# A helical minibinder for a beetle fatty acid-binding protein

Target, a fatty acid-binding protein-like sequence from Leptinotarsa decemlineata: MVQISGRYQHVENVNFFELLKKTGATDEQASAGDKTRAIMTVALDGDRVRIKLEGFGEDIENHFVLGQESDEKLQKGIVSKTTVTKEGDTLKFVAKENGSETYSRLYKFTDSGLEVIMNLEGFEAKRIYKRL

Starting binder, 73 residues: MTLEELLDEAARRYEIFKRAGGPSSALVRFLAYVVLDAAADAAKSDDEEEREIFKSLLKSFIRFLDEQLKKKQ

Folding the sequences together gives this model.
Amino acid sequence: MVQISGRYQHVENVNFFELLKKTGATDEQASAGDKTRAIMTVALDGDRVRIKLEGFGEDIENHFVLGQESDEKLQKGIVSKTTVTKEGDTLKFVAKENGSETYSRLYKFTDSGLEVIMNLEGFEAKRIYKRL
Amino acid sequence: MTLEELLDEAARRYEIFKRAGGPSSALVRFLAYVVLDAAADAAKSDDEEEREIFKSLLKSFIRFLDEQLKKKQ
């Protein structure tokens, strides 16, 4: 059983350059957007999950109750309706628009860190964090 | 437009896309998260070259959103 609560340093992205290029970005723009700086703090207490991201824009803290839909905050006041569930050492985030699932991602925790994995229409992207 | 003004505009355009009828795209949503986070971080910088690169990235993303919105129609 891996300890989920902890602090995690973002150290690598996988396939972010290619995703950014899908917006019509140049290589220079895509490289600039493909940064590693964030620190994520995760606290799991019973069915309550708190996630704080620092080092990207404004510091953002979100609170979830497992199995219950919450308002997930993003930069510039953007809000997503998100439900978090837990299976073993994995948290799954599911976002919905108008009652239909539009996006999901996995947080896979290990002794060495955390992988955030997104599958986007057959395209897999990752943010890789090491445990601090 | 300043980097901060473009960031606000990109966020506003994403909200319009999100609220429009028709199918939403997980890719568009994910790209909004990545672009807005990175540009918001760049807005804290006084490195003018970096700020100009991110202004260009935000403009590219706004065009992308407009194209995706047209596909919903």
């Amino acid at each position: 059983m891996v300890q989920i609560s902890g602090r995690y340093q973002h150290v690598e992205n996988v396939n972010f350059f290619e995703l950014l290029k899908k917006t019509g970005a140049t290589d220079e723009q895509a490289s600039a957007g493909d940064k590693t700086r964030a620190i994520m703090t995760v606290a799991l207490d019973g069915d309550r999950v708190r996630i704080k991201l620092e080092g990207f824009g404004e510091d953002i803290e979100n609170h979830f109750v497992l199995g219950q839909e919450s308002d997930e905050k993003l930069q510039k006041g953007i809000v997503s309706k998100t439900t978090v569930t837990k299976e073993g050492d994995t948290l799954k985030f599911v976002a919905k628009e108008n009652g239909s699932e539009t996006y999901s991602r996995l947080y896979k925790f290990t002794d060495s860190g955390l992988e955030v994995i997104m599958n986007l229409e057959g395209f897999e992207a990752k943010r890789i964090y090491k445990r601090l | 437009m300043t980097l901060e003004e473009l960031l606000d505009e990109a966020a506003r355009r994403y909200e319009i896309f999100k609220r429009a009828g028709g199918p939403s795209s997980a890719l568009v949503r994910f790209l909004a998260y990545v672009v807005l986070d990175a540009a918001a971080d760049a807005a804290k910088s006084d490195d003018e070259e970096e700020r100009e690169i991110f202004k260009s990235l935000l403009k590219s993303f706004i065009r992308f959103l407009d194209e995706q919105l047209k596909k919903k129609q």

The binder has three helices. Helix 1 lies along target K76 to V79, and helix 3 meets the target's helical region from T23 to K35. Helix 2 runs across the middle, reaching target F16, L19 and L20 on one side and Y103, M118 and L120 on the other.

All structures and outcomes here are computed, not measured. Each variant is compared with the parent sequence, the best design at that point.

## Helix 3 and the target's helices

S60T changes a serine that hydrogen bonds to the backbone of target T23 and A25. Carrying it, the binder is predicted to attach far more firmly, and this becomes the parent sequence. T60 rests against target T23 and G24 and hydrogen bonds to Q29, as binder S56 now does too. Threonine probably suits this spot because it keeps a hydroxyl while adding a methyl for packing.

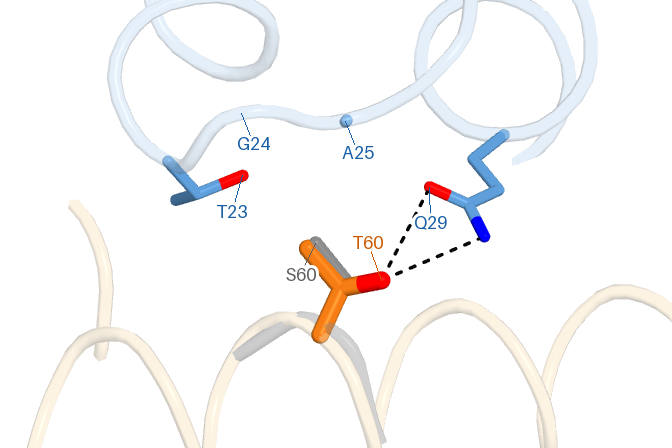
S60T beside target T23, G24, A25 and Q29, with the old side chain gray, the new one orange and target residues blue. Here and below, any dashes link polar atoms that lie close in one sampled model; some don't hold up in repeat predictions, and the text doesn't count them.

F61Y adds a hydroxyl to a ring that only grazes target T23. With this mutation, the complex is expected to form much less readily. Y61 makes the same marginal contact, while hydrogen bonds from binder D41 and the S56 backbone disappear. The local contacts do not explain so large a loss.

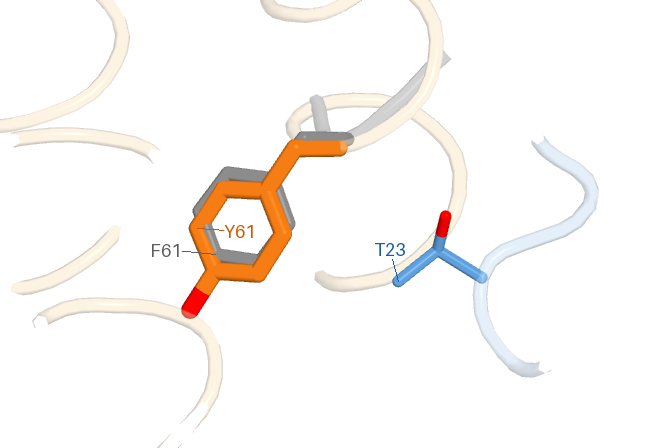
F61Y beside target T23.

## Helix 2 across the site

P23G, L31A, Y33E and D37E come together. Binder P23 has no stable contact, L31 touches target L19 and T23, Y33 touches L74, and D37 meets F56 and pairs with R127. The prediction here is a gain in affinity, and all four carry forward. E33 forms a salt bridge with target R127 and hydrogen bonds to Y103, E37 lies against F56 and Q75, and G23 and A31 make only light contact. An acid near the target's arginine plausibly helps, but no mutation can be credited individually.

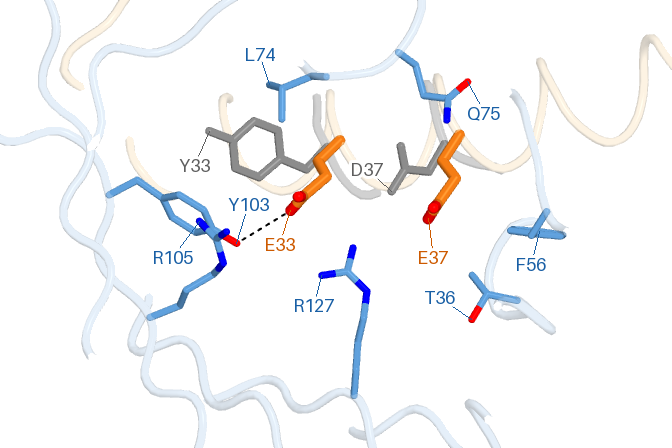
D37E and Y33E among target F56, L74, Q75, Y103 and R127.

D41Q lengthens a residue that touches target F56 and hydrogen bonds to the G57 backbone. With Q41 present, the binder's modelled hold stays about the same, so D41 remains. Glutamine keeps the F56 contact and bonds to the backbone of target R37 instead, apparently an even trade.

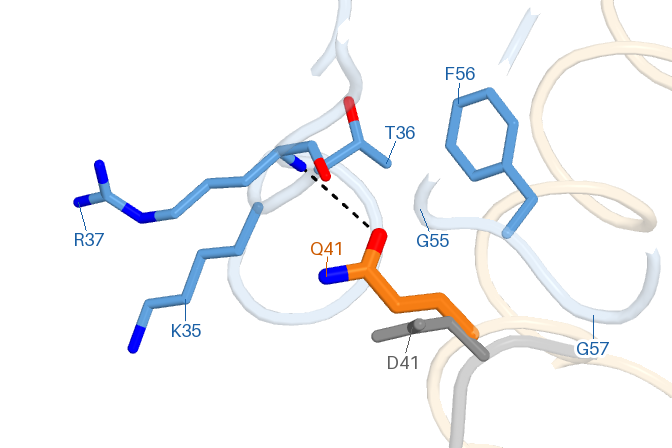
D41Q near target R37, F56 and G57.

V34I enlarges a side chain set against target F16 and L20. Upon this mutation, the complex is predicted to form more readily, and I34 joins the parent sequence. It also reaches target L19, while binder F30 gives up its contacts with F16 and L19. The extra carbon likely fills this hydrophobic patch more snugly.

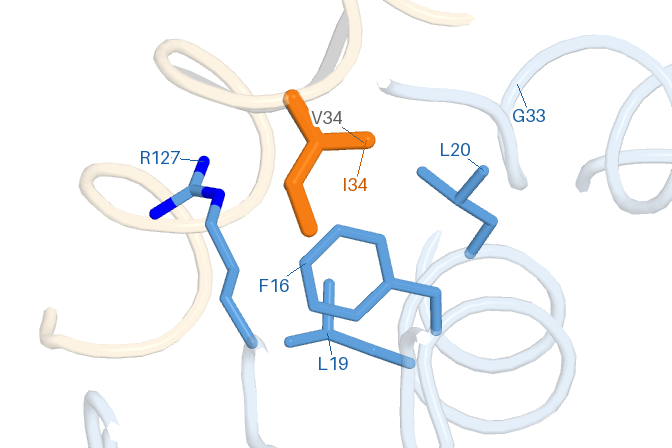
V34I against target F16, L19 and L20.

## Charged residues around the site

E50F replaces the salt bridge partner of target K35. Modelled in complex, this variant seems no different as a binder and is not kept. F50 finds no lasting contact, which suggests that the salt bridge contributes little.

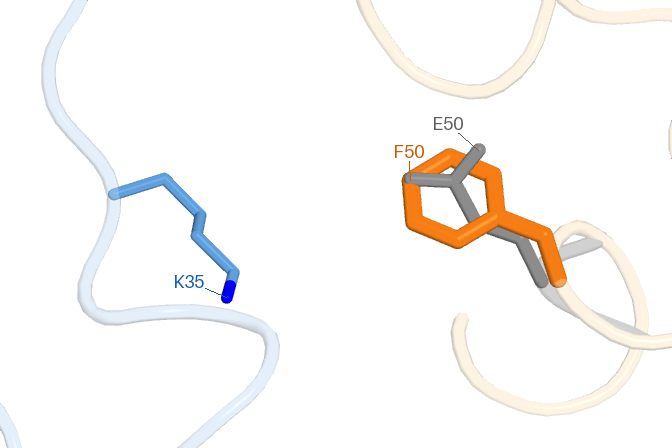
E50F near target K35.

K18R alters a lysine that bonds to the target's V79 backbone and pairs with E97. Carrying arginine, the binder is expected to attach about as firmly, so K18 stays. R18 preserves both polar interactions, and either basic side chain seems to serve.

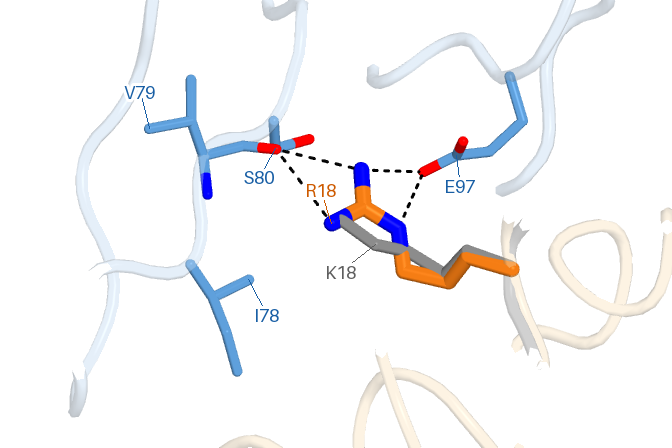
K18R beside target V79 and E97.

The next variant combines R29L, A31K, D41N and E50D. Binder R29 pairs with target E72, lies against L74 and hydrogen bonds to Y103. A31 skims target L19 and T23, D41 meets F56 and G57, and E50 pairs with K35. With these mutations, the predicted complex forms far less readily. L29 touches only target T102, K31 bonds to the T23 backbone, N41 touches T36 and F56, and D50 loses the salt bridge. Since positions 41 and 50 tolerate other substitutions, losing R29 or placing lysine near the hydrophobic patch is the likelier cause, though neither is isolated.

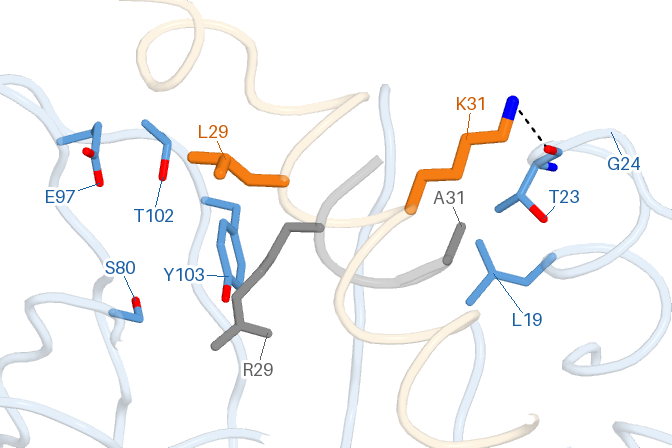
R29L and A31K near target L19, T23, T102 and Y103.

## Nonpolar side chains of helices 2 and 3

F54L shrinks a residue resting on target A32. The computed result is no real difference in affinity, and F54 stays. Leucine hardly reaches A32, so that contact probably matters little.

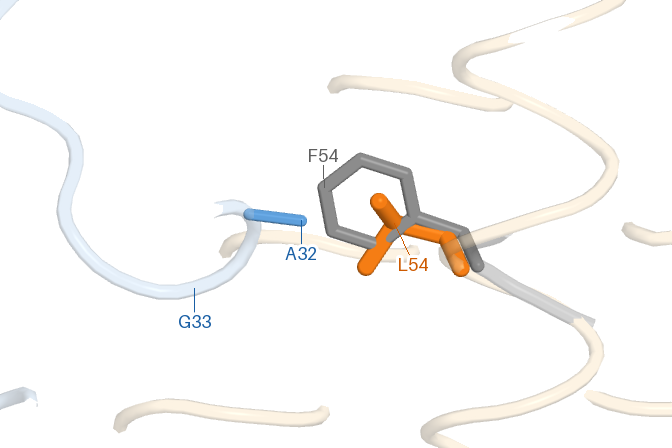
F54L near target A32 and G33.

F30Q puts a polar group in place of a ring lying against target Y103, M118 and L120. With Q30 present, the predicted hold is essentially unchanged, and the parent sequence stands. Glutamine touches target L19, M118 and L120 and hydrogen bonds to Y103, while binder R29 loses its own bond to that tyrosine. Reach may matter more here than aromatic character.

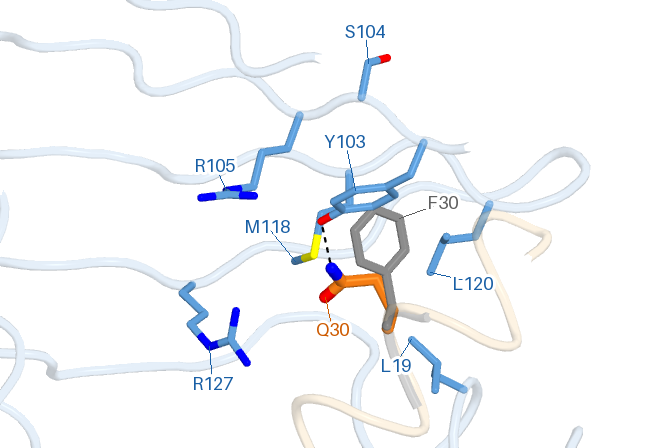
F30Q among target L19, Y103, M118 and L120.

L57F enlarges a side chain that touches target Q29. Upon this mutation, the modelled complex forms about as readily, so L57 remains. The ring additionally reaches target L20 and A25, but the salt bridge between binder E33 and target R127 is lost. The gains and losses may cancel.

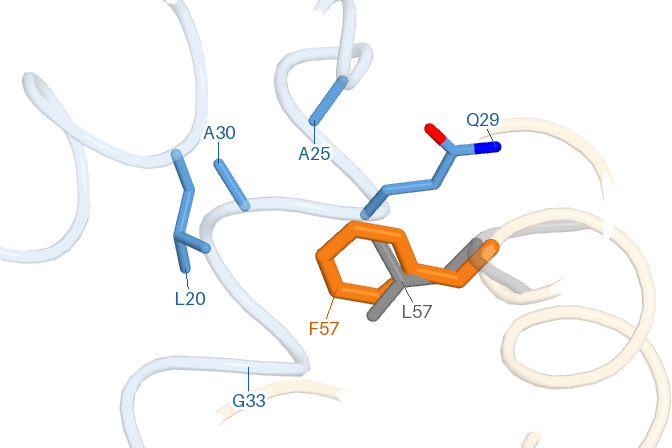
L57F beside target L20, A25 and Q29.

## The target's strands and loops

L7E, G23A, A26I and E37R are made together. Binder L7 touches target K76, G23 and A26 sit loosely near T102, and E37 meets F56 and Q75 while pairing with R127. In the model, this variant looks a much weaker binder. E7 largely leaves target K76, A23 remains peripheral, and I26 touches Y103 and L120. Binder R37 bonds to the target's F56 backbone, but neither it nor E33 pairs with R127. Reversing the charge beside that arginine is a plausible cause, although the other mutations may contribute.

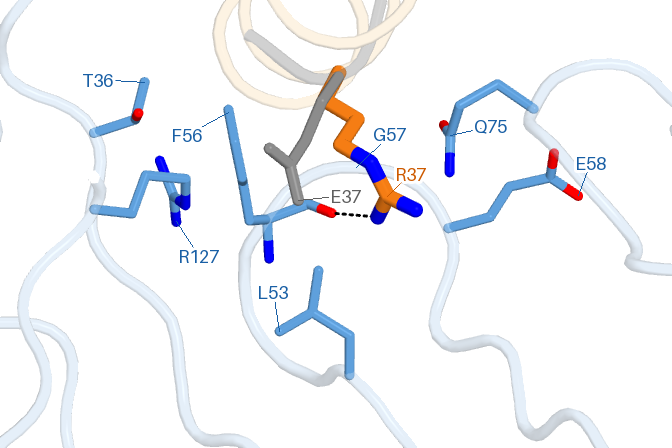
E37R near target F56, G57, Q75 and R127.

R29Y, E37L, D41S and L57Y follow. In the parent sequence, R29 and E37 pair with target E72 and R127 respectively, D41 bonds to the G57 backbone, and L57 touches Q29. Carrying all four, the binder is predicted to attach less firmly. Y29 hydrogen bonds to target S80, L37 still touches F56 and Q75, S41 bonds to the G55 backbone, and Y57 adds A25. These contacts apparently fail to make up for the lost salt bridges to target E72, E97 and R127.

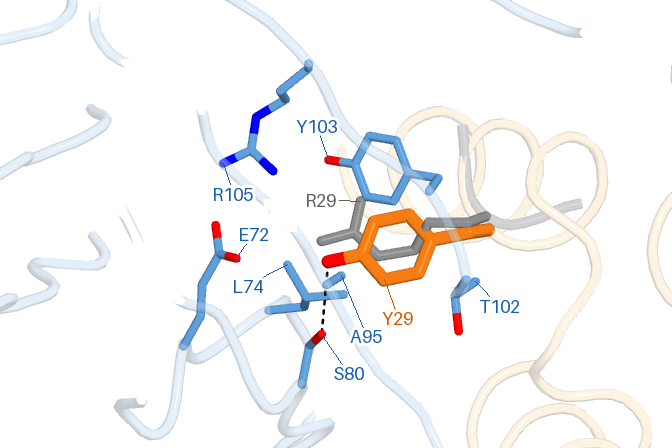
R29Y among target E72, S80, A95 and Y103.

L36K changes a leucine that just brushes target Q75 and I78. With lysine here, the complex is expected to form far less readily. K36 only grazes I78, while binder E37 loses target Q75 and D41 loses its bond to G57. These shifts hardly account for the size of the effect; a positive charge may be unwelcome here, or leucine may support the binder's own fold.

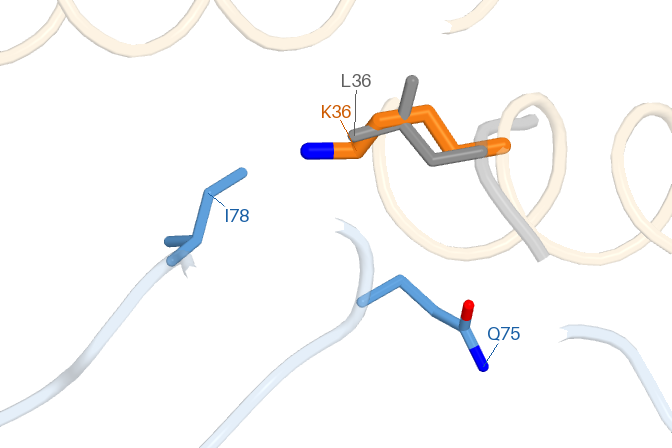
L36K near target Q75 and I78.

Another variant joins G23T, E33L, L36Y and E37Q. Binder G23 and L36 touch the target lightly, whereas E33 and E37 both pair with target R127 and lie against L74 and F56 respectively. The prediction is a large loss in affinity. T23 of the binder makes no stable contact, L33 keeps target L74, Y36 meets K76 and I78, and Q37 hydrogen bonds to R127. Neutralizing both acids probably costs something, though replacing L36 could also be responsible.

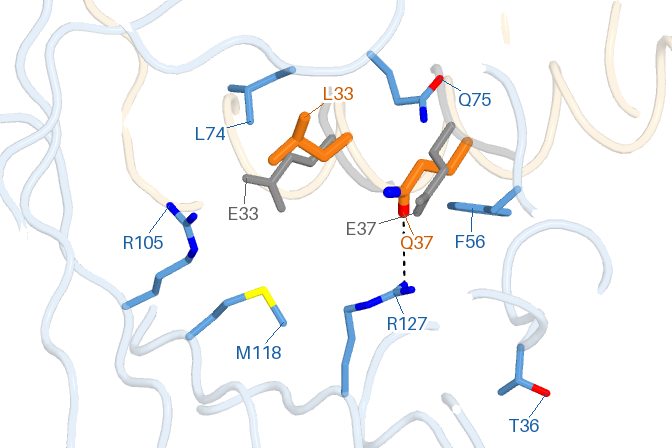
E37Q and E33L near target F56, L74, Q75 and R127.

A26P alters a residue in light contact with target T102, Y103, N119 and L120. With proline present, the predicted hold is about the same, and A26 stays. P26 rests on target Y103, and is probably tolerated because it sits at the start of helix 2, where proline disturbs little.

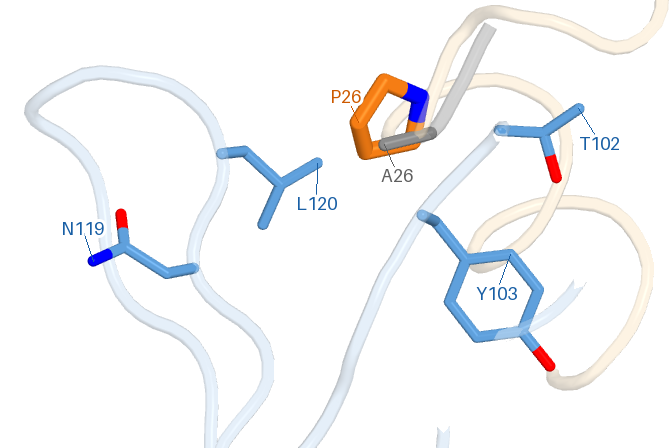
A26P beside target T102, Y103, N119 and L120.

## The whole interface

The best design carries P23G, L31A, Y33E, V34I, D37E and S60T. It is predicted to bind far better than the starting binder, with a confidently modelled interface.

Final sequence: MTLEELLDEAARRYEIFKRAGGGSSALVRFAAEIVLEAAADAAKSDDEEEREIFKSLLKTFIRFLDEQLKKKQ

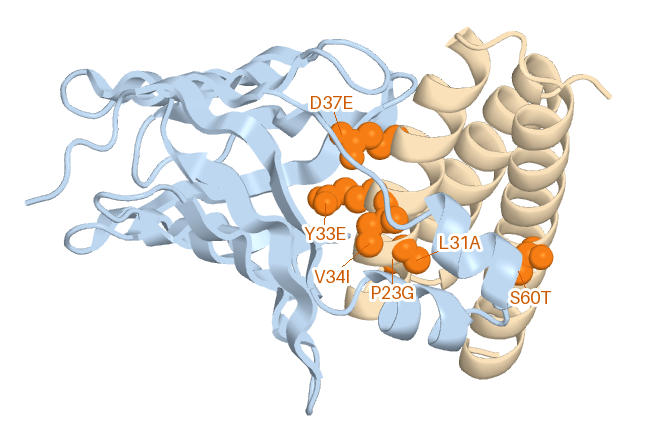
The final complex, with the target pale blue, the binder pale orange and side chains that differ from the start as orange spheres.

The predictions favor threonine at binder position 60, beside target G24 and Q29, and isoleucine at 34, against target F16, L19 and L20. These are the gains traced to single mutations. They also favor acids at 33 and 37 near target R127, and arginine at 29 near E72 and Y103, though that evidence comes from combined mutations. The E33 salt bridge can also disappear from a model without penalty.

Binder position 18 accepts lysine or arginine, 30 phenylalanine or glutamine, and 54 and 57 leucine or phenylalanine. Positions 26, 41 and 50 also show some freedom. The predictions argue against tyrosine at 61, lysine at 36 and combinations that remove the charge at 29 or 37. F61 and L36 are best left in place, however little of the target they touch.